Minibinder substitutions against ribosomal protein eL31

The target is large ribosomal subunit protein eL31 from jawed vertebrates.

Target sequence: MAPAKKGGEKKKGRSAINEVVTREYTINIHKRIHGVGFKKRAPRALKEIRKFAMKEMGTPDVRIDTRLNKAVWAKGIRNVPYRIRVRLSRKRNEDEDSPNKLYTLVTYVPVTTFKNLQTVNVDGN

Starting binder sequence: GEEEAEEEFEEALETFITNMMANNEDEEDDDDDAFDEASASMSKAFQAAESPAMLRRFKRVVKELAKEMKNSDFKELLRMMLESMKDIQ

This is the structural model for those sequences.
């Protein structure tokens, strides 16, 4: 029998890699850049966000939205947000000549508190 | 409106360039206050670049400064900003 064990497949509303899907996550930036020299923190934070998105959405093509980029750099290279709420959207690449048919757009979700925020699916977009 | 945003961007961009060029010396890697001030002025110019045209101009200025910068920490700051912007046209 080839199916996975009961209860193992329900993580994150699994979708086919060719589907448009949108999910919101809270990323703990502080833990992911711990020990990084202060002159490299903001670019490393963006690199870690990109890695997170590649892992969660399964696409090698990840694009960071300008608003998110600005949010990470907002207080200079050293003072990055401890946590950041993001929306990961897997979308079709309109360029039919691209080697990747899908890409993931990572957008910024401004929040006033991170308390009790969970990973959620967001329909539409 | 639009003229005010462009004026704000031009002022922020000029401040950024001035701060970078003031620190364009090969061997002064340990001035953390100057580095923090330069990175803050760079960020302010980035925040002020509200249109695609302003973003393209900001990116161009960063590229030109990276070519001219002698100080290795400031040069790397500029290169890291360019890498951060690789998804911005």
């Amino acid at each position: 029998m080839a199916p996975a064990k009961k209860g193992g497949e329900k993580k994150k509303g699994r979708s086919a890699i060719n589907e448009v899907v949108t999910r919101e996550y809270t990323i703990n930036i502080h833990k992911r850049i711990h020990g990084v020299g202060f002159k490299k923190r903001a670019p490393r934070a963006l690199k870690e966000i990109r890695k997170f998105a590649m892992k969660e959405m399964g696409t090698p093509d990840v694009r960071i939205d300008t608003r998110l980029n600005k949010a990470v750099w907002a207080k200079g290279i050293r003072n990055v947000p401890y946590r950041i709420r993001v929306r990961l959207s897997r979308k079709r690449n309109e360029d039919e000549d691209s080697p990747n048919k899908l890409y993931t757009l990572v957008t910024y979700v401004p929040v006033t508190t991170f308390k009790n925020l969970q990973t959620v699916n967001v329909d539409g977009n | 409106g639009e003229e005010e945003a462009e004026e704000e961007f031009e002022e922020a961009l000029e401040t950024f360039i001035t701060n970078m060029m003031a620190n364009n010396e090969d061997e002064e890697d340990d001035d953390d206050d100057a580095f923090d001030e330069a990175s803050a002025s760079m960020s302010k110019a980035f925040q002020a670049a509200e249109s695609p045209a302003m973003l393209r101009r900001f990116k161009r200025v960063v590229k030109e400064l990276a070519k001219e910068m002698k100080n290795s920490d400031f040069k790397e700051l500029l290169r890291m900003m360019l890498e951060s912007m690789k998804d911005i046209q």

All structures here are computed, so every effect on binding is a prediction rather than a measurement.

The first substitution is M to L at position 85, in binder helix 4, where methionine grazes target N69. The variant is built from the template, meaning the best design so far, and is predicted to be the weaker binder. Leucine also grazes N69, but binder D32 loses its packing on target F38, as does binder I88 on target T66. The branched side chain may shift how the binder sits.

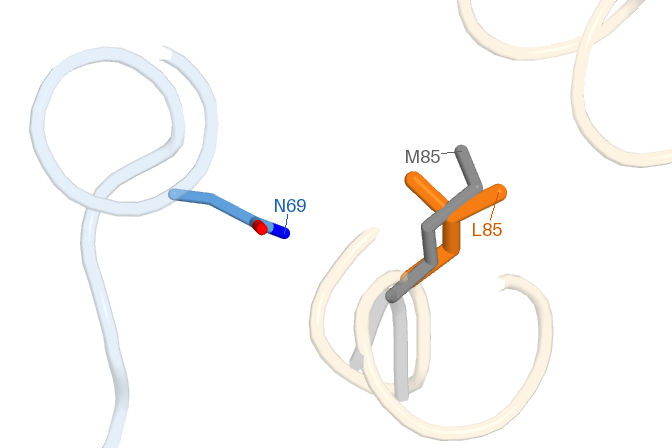
M to L at position 85 beside target N69, with the old side chain gray, the new one orange and target residues blue. Only one of the repeated predictions is pictured each time, with dashes for its possible hydrogen bonds; the description keeps to bonds found in a majority of the models.

Next, M to Q at position 85 puts a polar side chain at the same glancing contact with target N69. In predicted binding, the template has a large advantage. Glutamine still brushes N69, while contacts rearrange along binder residues 86 to 88. Methionine may help position this tail in a way neither replacement reproduces.

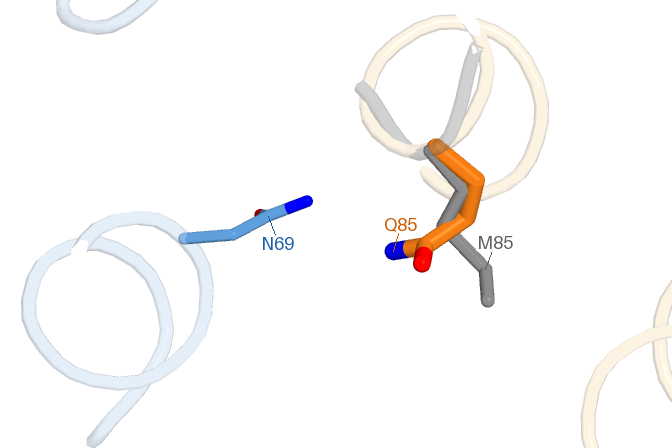
M to Q at position 85, with target N69.

D to P at position 87 alters the tail itself. The aspartate forms a salt bridge with target R50, rests against R63 and hydrogen-bonds to the I64 backbone. In the model, the variant looks like a much worse binder than the template. It cannot be placed reliably on the target. Losing the carboxylate and constraining the backbone could both contribute.

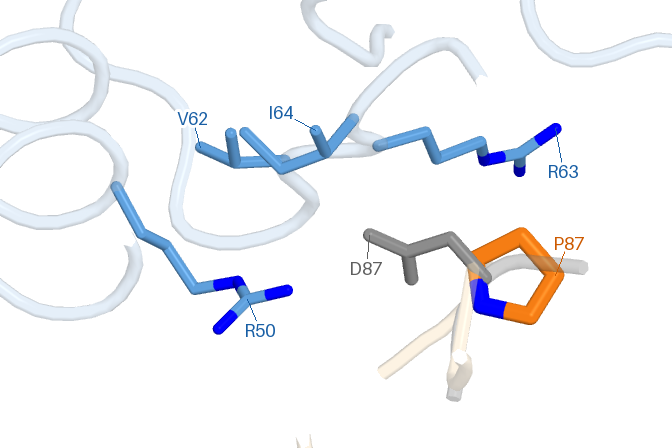
D to P at position 87, with target R50, V62, R63 and I64.

D to E at position 73 lengthens an acid in binder helix 4 that lies against target K39 and pairs with its charge. Predicted affinity is greatly diminished versus the template. Glutamate keeps both interactions, and binder K86 is no longer close to target R50. These contacts do not readily explain the loss.

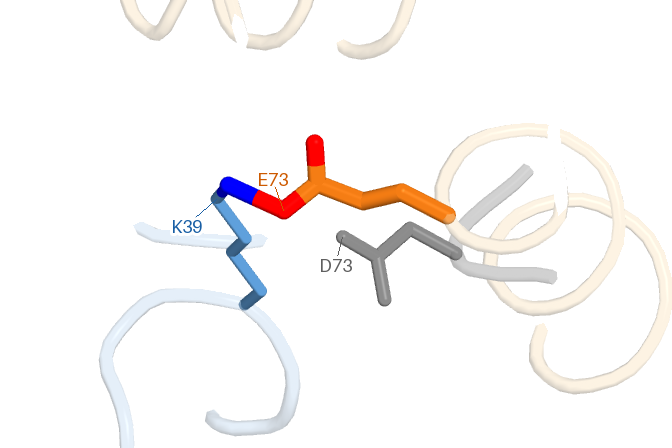
D to E at position 73, with target K39.

M to I at position 81 changes a residue of binder helix 4 that leans on target W73. Built from the template, this variant is modelled as the weaker binder by far. Isoleucine still meets W73. Its branching near the backbone may suit the helix or the ring less well than a flexible methionine.

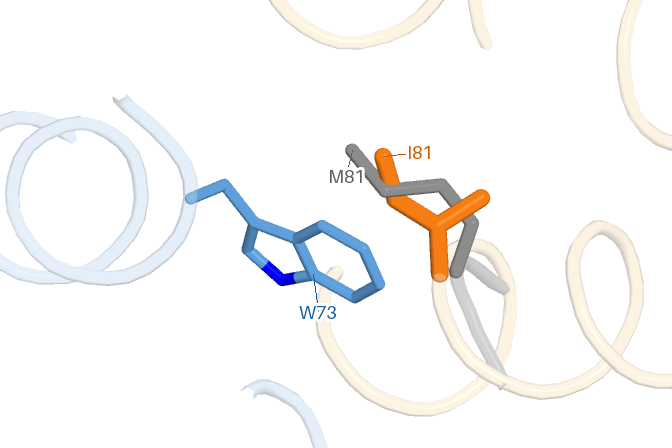
M to I at position 81, with target W73.

S to R at position 39 falls in binder helix 2, where serine sits against target I77 and hydrogen-bonds to its backbone. The computed binding comparison goes heavily to the template. No dependable bound arrangement emerges, probably because arginine cannot fit where a small hydroxyl approaches the target backbone.

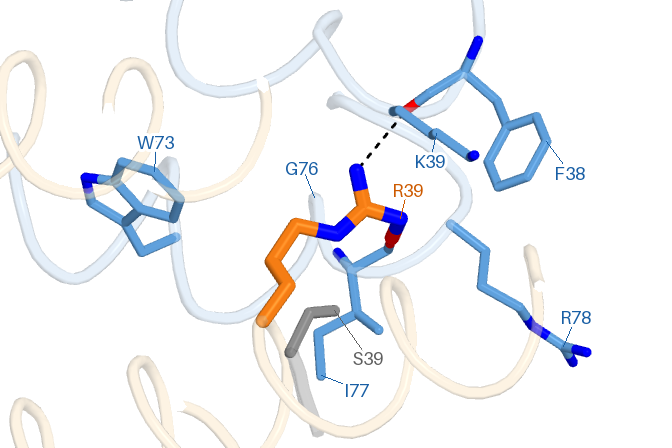
S to R at position 39, with target F38, K39, W73, G76, I77 and R78.

One turn along, S to R at position 43 replaces a serine that hydrogen-bonds to the backbone of target W73 and A74. By prediction, this looks like a far worse binder than the template. Arginine touches both residues but keeps only the bond to A74. Binder D32, S39 and S84 lose their packing on target F38, I77 and W73, respectively, suggesting that the added bulk pries the surfaces apart.

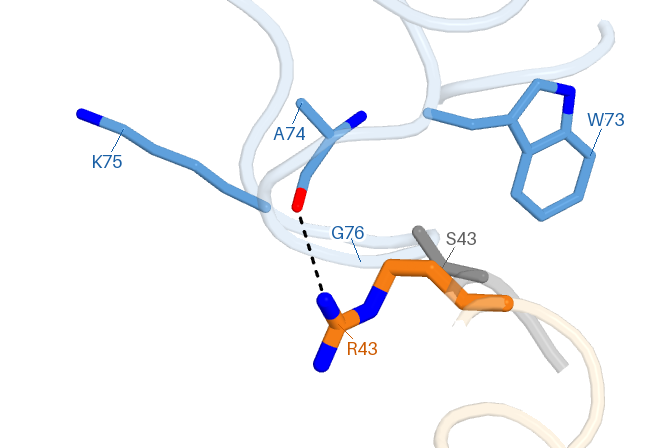
S to R at position 43, with target W73, A74, K75 and G76.

K to Q at position 86 neutralizes a lysine in the binder's tail that lies against target R50 despite their like charges. Expected affinity falls sharply relative to the template. Glutamine makes no lasting target contact, and binder D87 loses its hydrogen bond to the target I64 backbone. The lost contacts may outweigh any relief from repulsion.

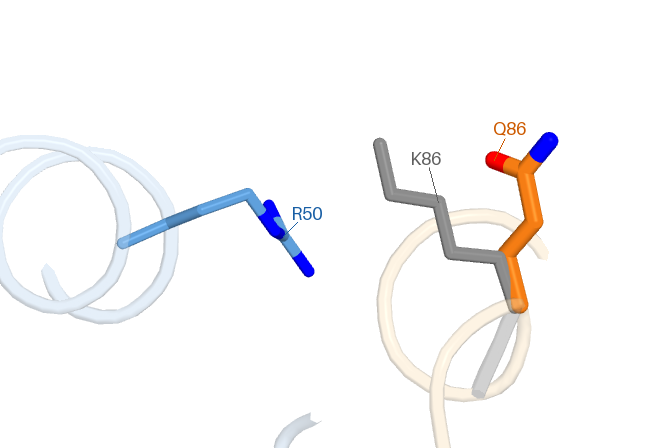
K to Q at position 86, with target R50.

D to Q at position 73 removes the charge from a binder residue salt-bridged to target K39. Made from the template, the variant is predicted to bind much more weakly. Glutamine only skims K39. Binder D32 comes off target F38, and binder D87 loses its bond to target I64. Charge loss may contribute, but the glutamate result suggests that aspartate's short reach matters too.

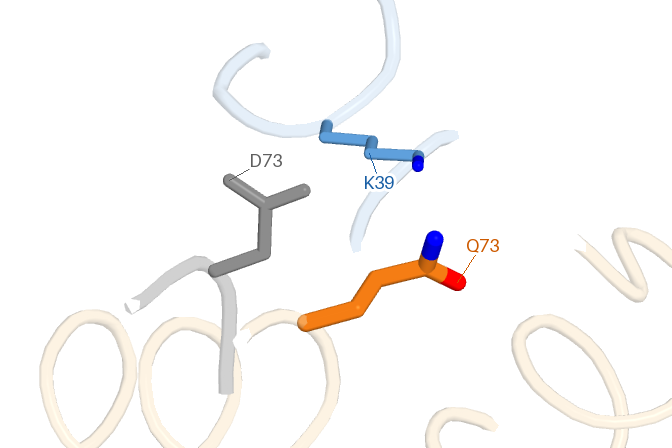
D to Q at position 73, with target K39.

K to R at position 86 exchanges the lysine resting on target R50 for another positive residue. Against the template, the advantage in predicted binding goes to the variant. Arginine keeps both the packing and the nearby like charge. Its flat guanidinium group may lie better against R50, a contact the shorter glutamine does not hold. The template now carries R86.

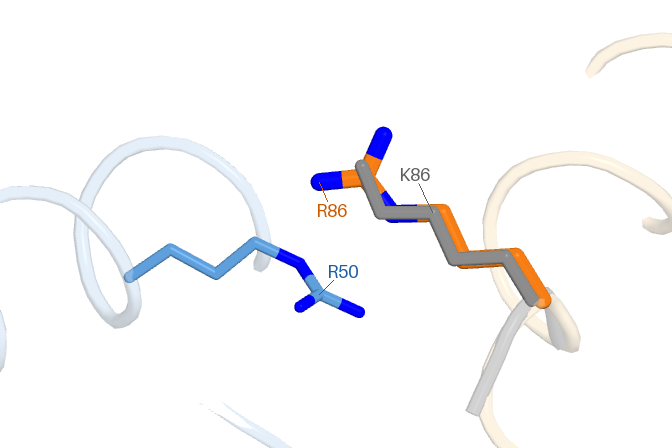
K to R at position 86, with target R50.

On this template comes M to I at position 81, where methionine still contacts target W73. The modelled variant looks like a much poorer binder than the template. Isoleucine again retains the contact, so the repeated penalty suggests that side-chain shape matters here beyond hydrophobicity.

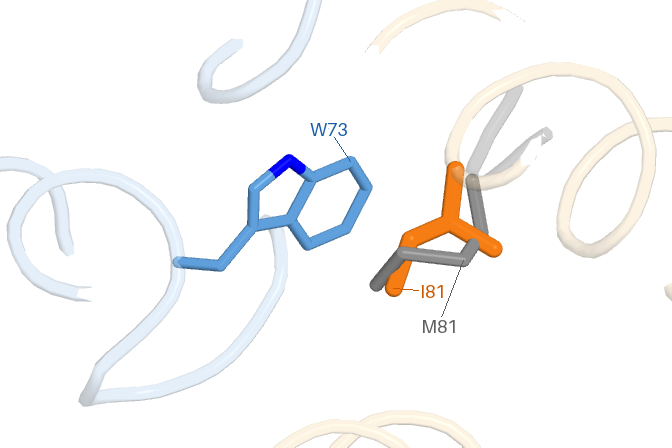
M to I at position 81, with target W73.

A to E at position 49 adds an acid in the loop after binder helix 2, where the alanine backbone hydrogen-bonds to target K70. Computed affinity is far below the template's. The model finds no convincing placement for the variant. Despite the nearby positive charge, a larger side chain may disturb the loop that presents this backbone bond.

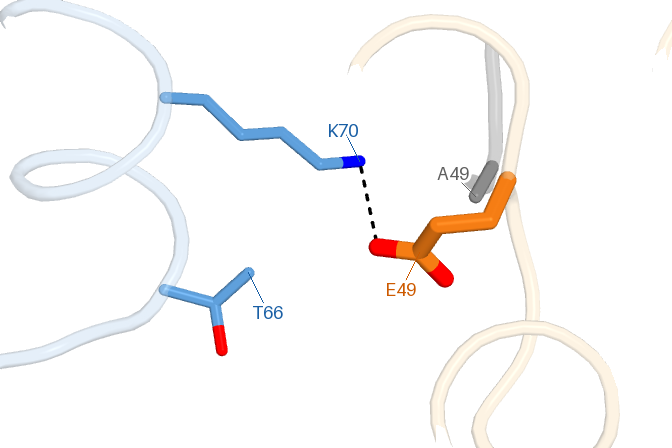
A to E at position 49, with target T66 and K70.

F to N at position 46 removes a ring in binder helix 2 that nestles against target N69, K70 and W73. Derived from the template, the variant is expected to be by far the weaker binder. Its position on the target is uncertain. A small polar amide probably cannot replace the ring's broad packing surface.

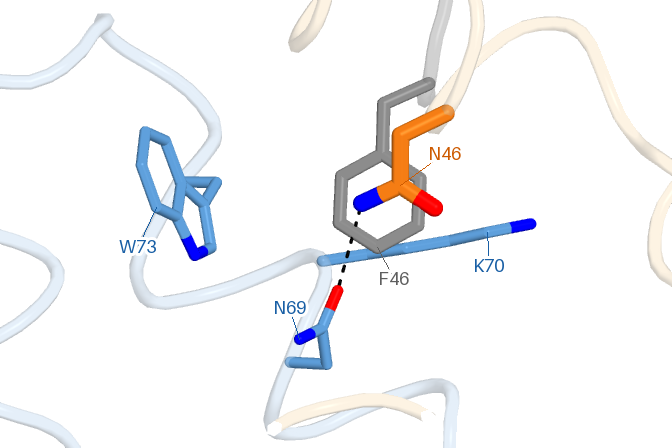
F to N at position 46, with target N69, K70 and W73.

E to D at position 50 shortens a binder loop residue that only brushes target K70. On predicted binding, the advantage stays with the template. Aspartate gains a salt bridge to K70, so the contacts do not explain the result. A new charge pair is no guarantee of a better design.

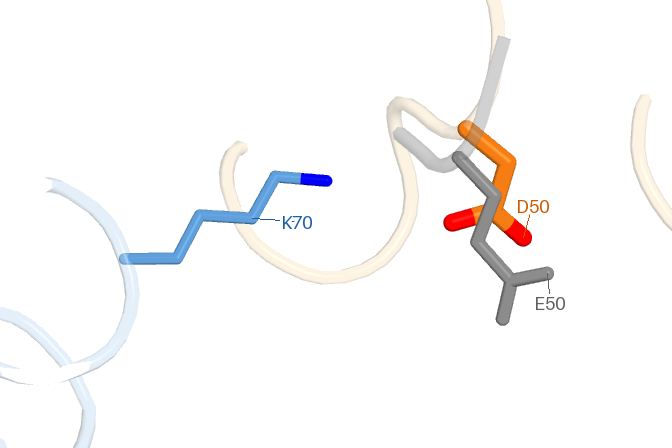
E to D at position 50, with target K70.

F to H at position 35 changes a ring in binder helix 2 that rests on target K39. In the prediction, the variant looks like a better binder than the template. Histidine keeps that contact and adds none. A smaller, more polar ring may suit the charged surroundings of the lysine. H35 joins R86 in the template.

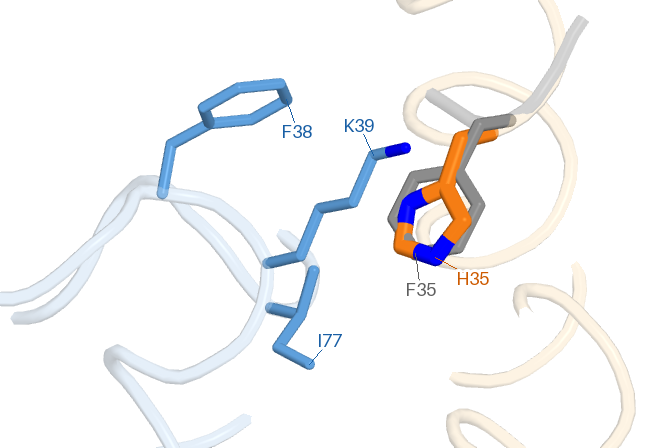
F to H at position 35, with target F38, K39 and I77.

M to L at position 85 is now tried in this background, with methionine still in marginal contact with target N69. Predicted affinity is greatly reduced from the template's. Leucine remains at the edge of N69, while binder L77 loses its packing on target W73. The effect again seems indirect, perhaps through the seating of helix 4.

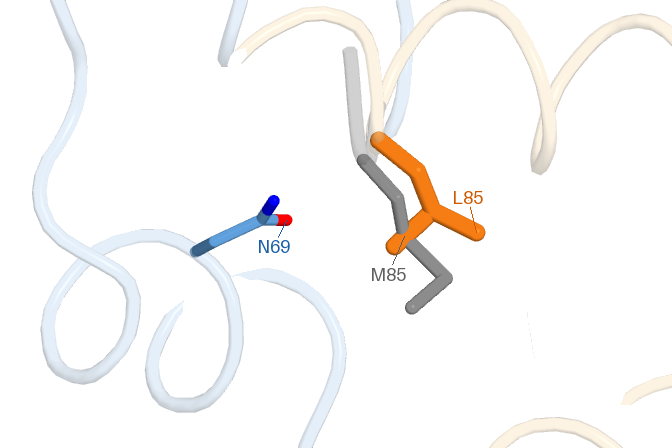
M to L at position 85, with target N69.

S to L at position 41 replaces a serine in binder helix 2 that has no persistent contact with the target. The variant is built from the template and is computed to be the stronger binder. Leucine has no regular target contact either, but the backbone of binder Q47 gains a hydrogen bond to target K70. Leucine favors helices more than serine does and may steady this one. L41 is carried forward.

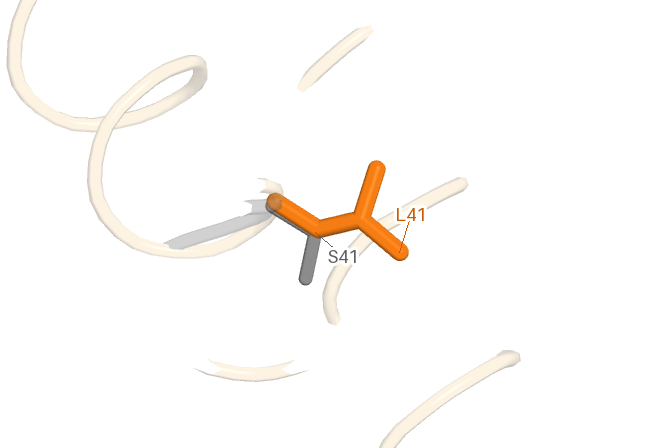
S to L at position 41, with no target residue near enough to be drawn.

D to F at position 32 replaces an acid in binder helix 2 that touches target F38 and forms a salt bridge with K39. Modelled binding favors the template by a wide margin. The variant has no trustworthy docked position. Losing the charge pair while adding a bulky ring probably unsettles this end of the interface.

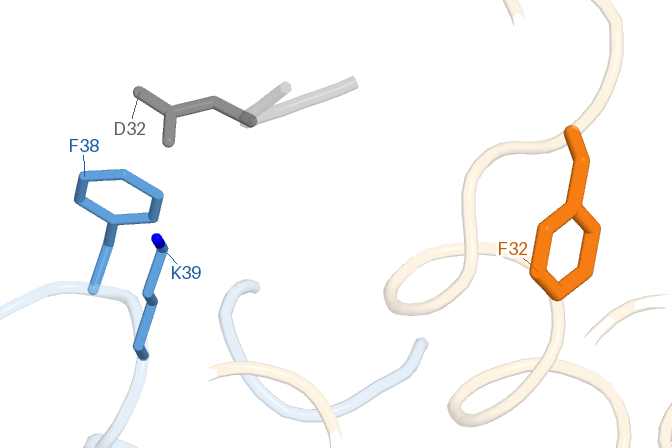
D to F at position 32, laid onto the earlier design's pose, with target F38 and K39.

L to Y at position 55 enlarges a residue in binder helix 3 that, in this template, just reaches target T66 and K70. The variant looks, by prediction, like a far worse binder than the template. Tyrosine settles against T66, but the new backbone bond from binder Q47 to K70 disappears. Binder R86 loses its packing on target R50, while binder D87 trades packing on target R63 for R50 and gains a backbone bond to I64. The larger ring may make its contact at the cost of displacing others.

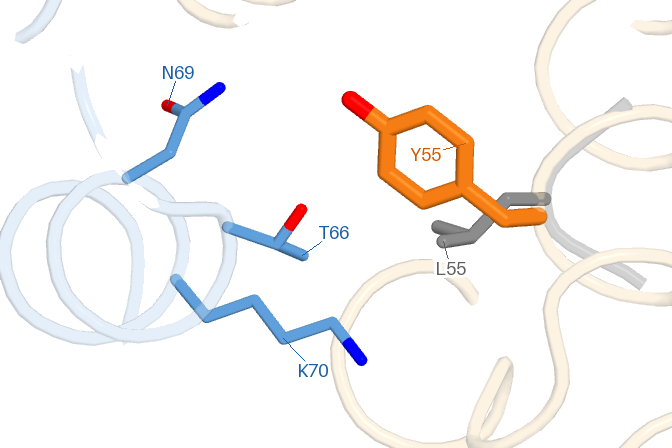
L to Y at position 55, with target T66, N69 and K70.

The best design overall combines K to R at position 86, F to H at position 35 and S to L at position 41. It is predicted to bind far better than the starting design, and its interface is modelled with confidence.

Final binder sequence: GEEEAEEEFEEALETFITNMMANNEDEEDDDDDAHDEASALMSKAFQAAESPAMLRRFKRVVKELAKEMKNSDFKELLRMMLESMRDIQ

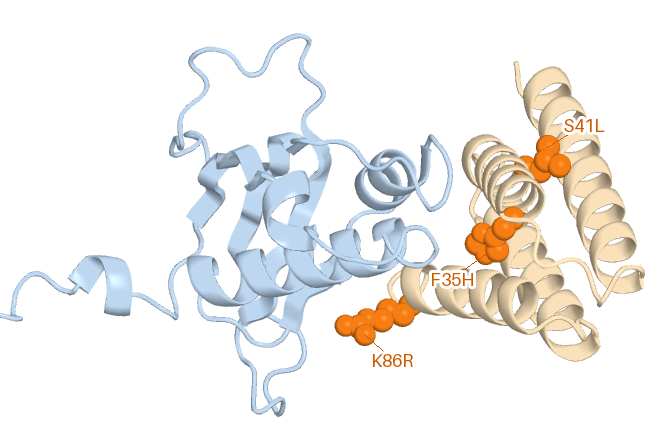
The final complex, with the target pale blue, the binder pale orange and side chains that differ from the start as orange spheres.

The predictions favor a binder that covers target W73 and I77 with hydrophobic side chains, here M42, F46, L77, M80 and M81. Among those tried, an aromatic ring is preferred at 46 and an unbranched chain at 81. Small serines at binder positions 39 and 43 reach the target backbone, while binder S84 hydrogen-bonds to target W73, and binder Q47 and A49 hold target K70.

Around this center, binder acids meet the target's positive charges: D30, D32 and D73 pair with K39, D36 with R78, and D87 with R50. The models also favor arginine at binder position 86 despite the like charge, histidine at 35, and leucine at 41 and methionine at 85, which probably act as structural support. They disfavor added bulk at 39, 43, 49 and 55, the replacements tried for the aspartates at 32, 73 and 87, and a shorter acid at 50. Even a conservative substitution that keeps its contacts can cost much of the predicted affinity.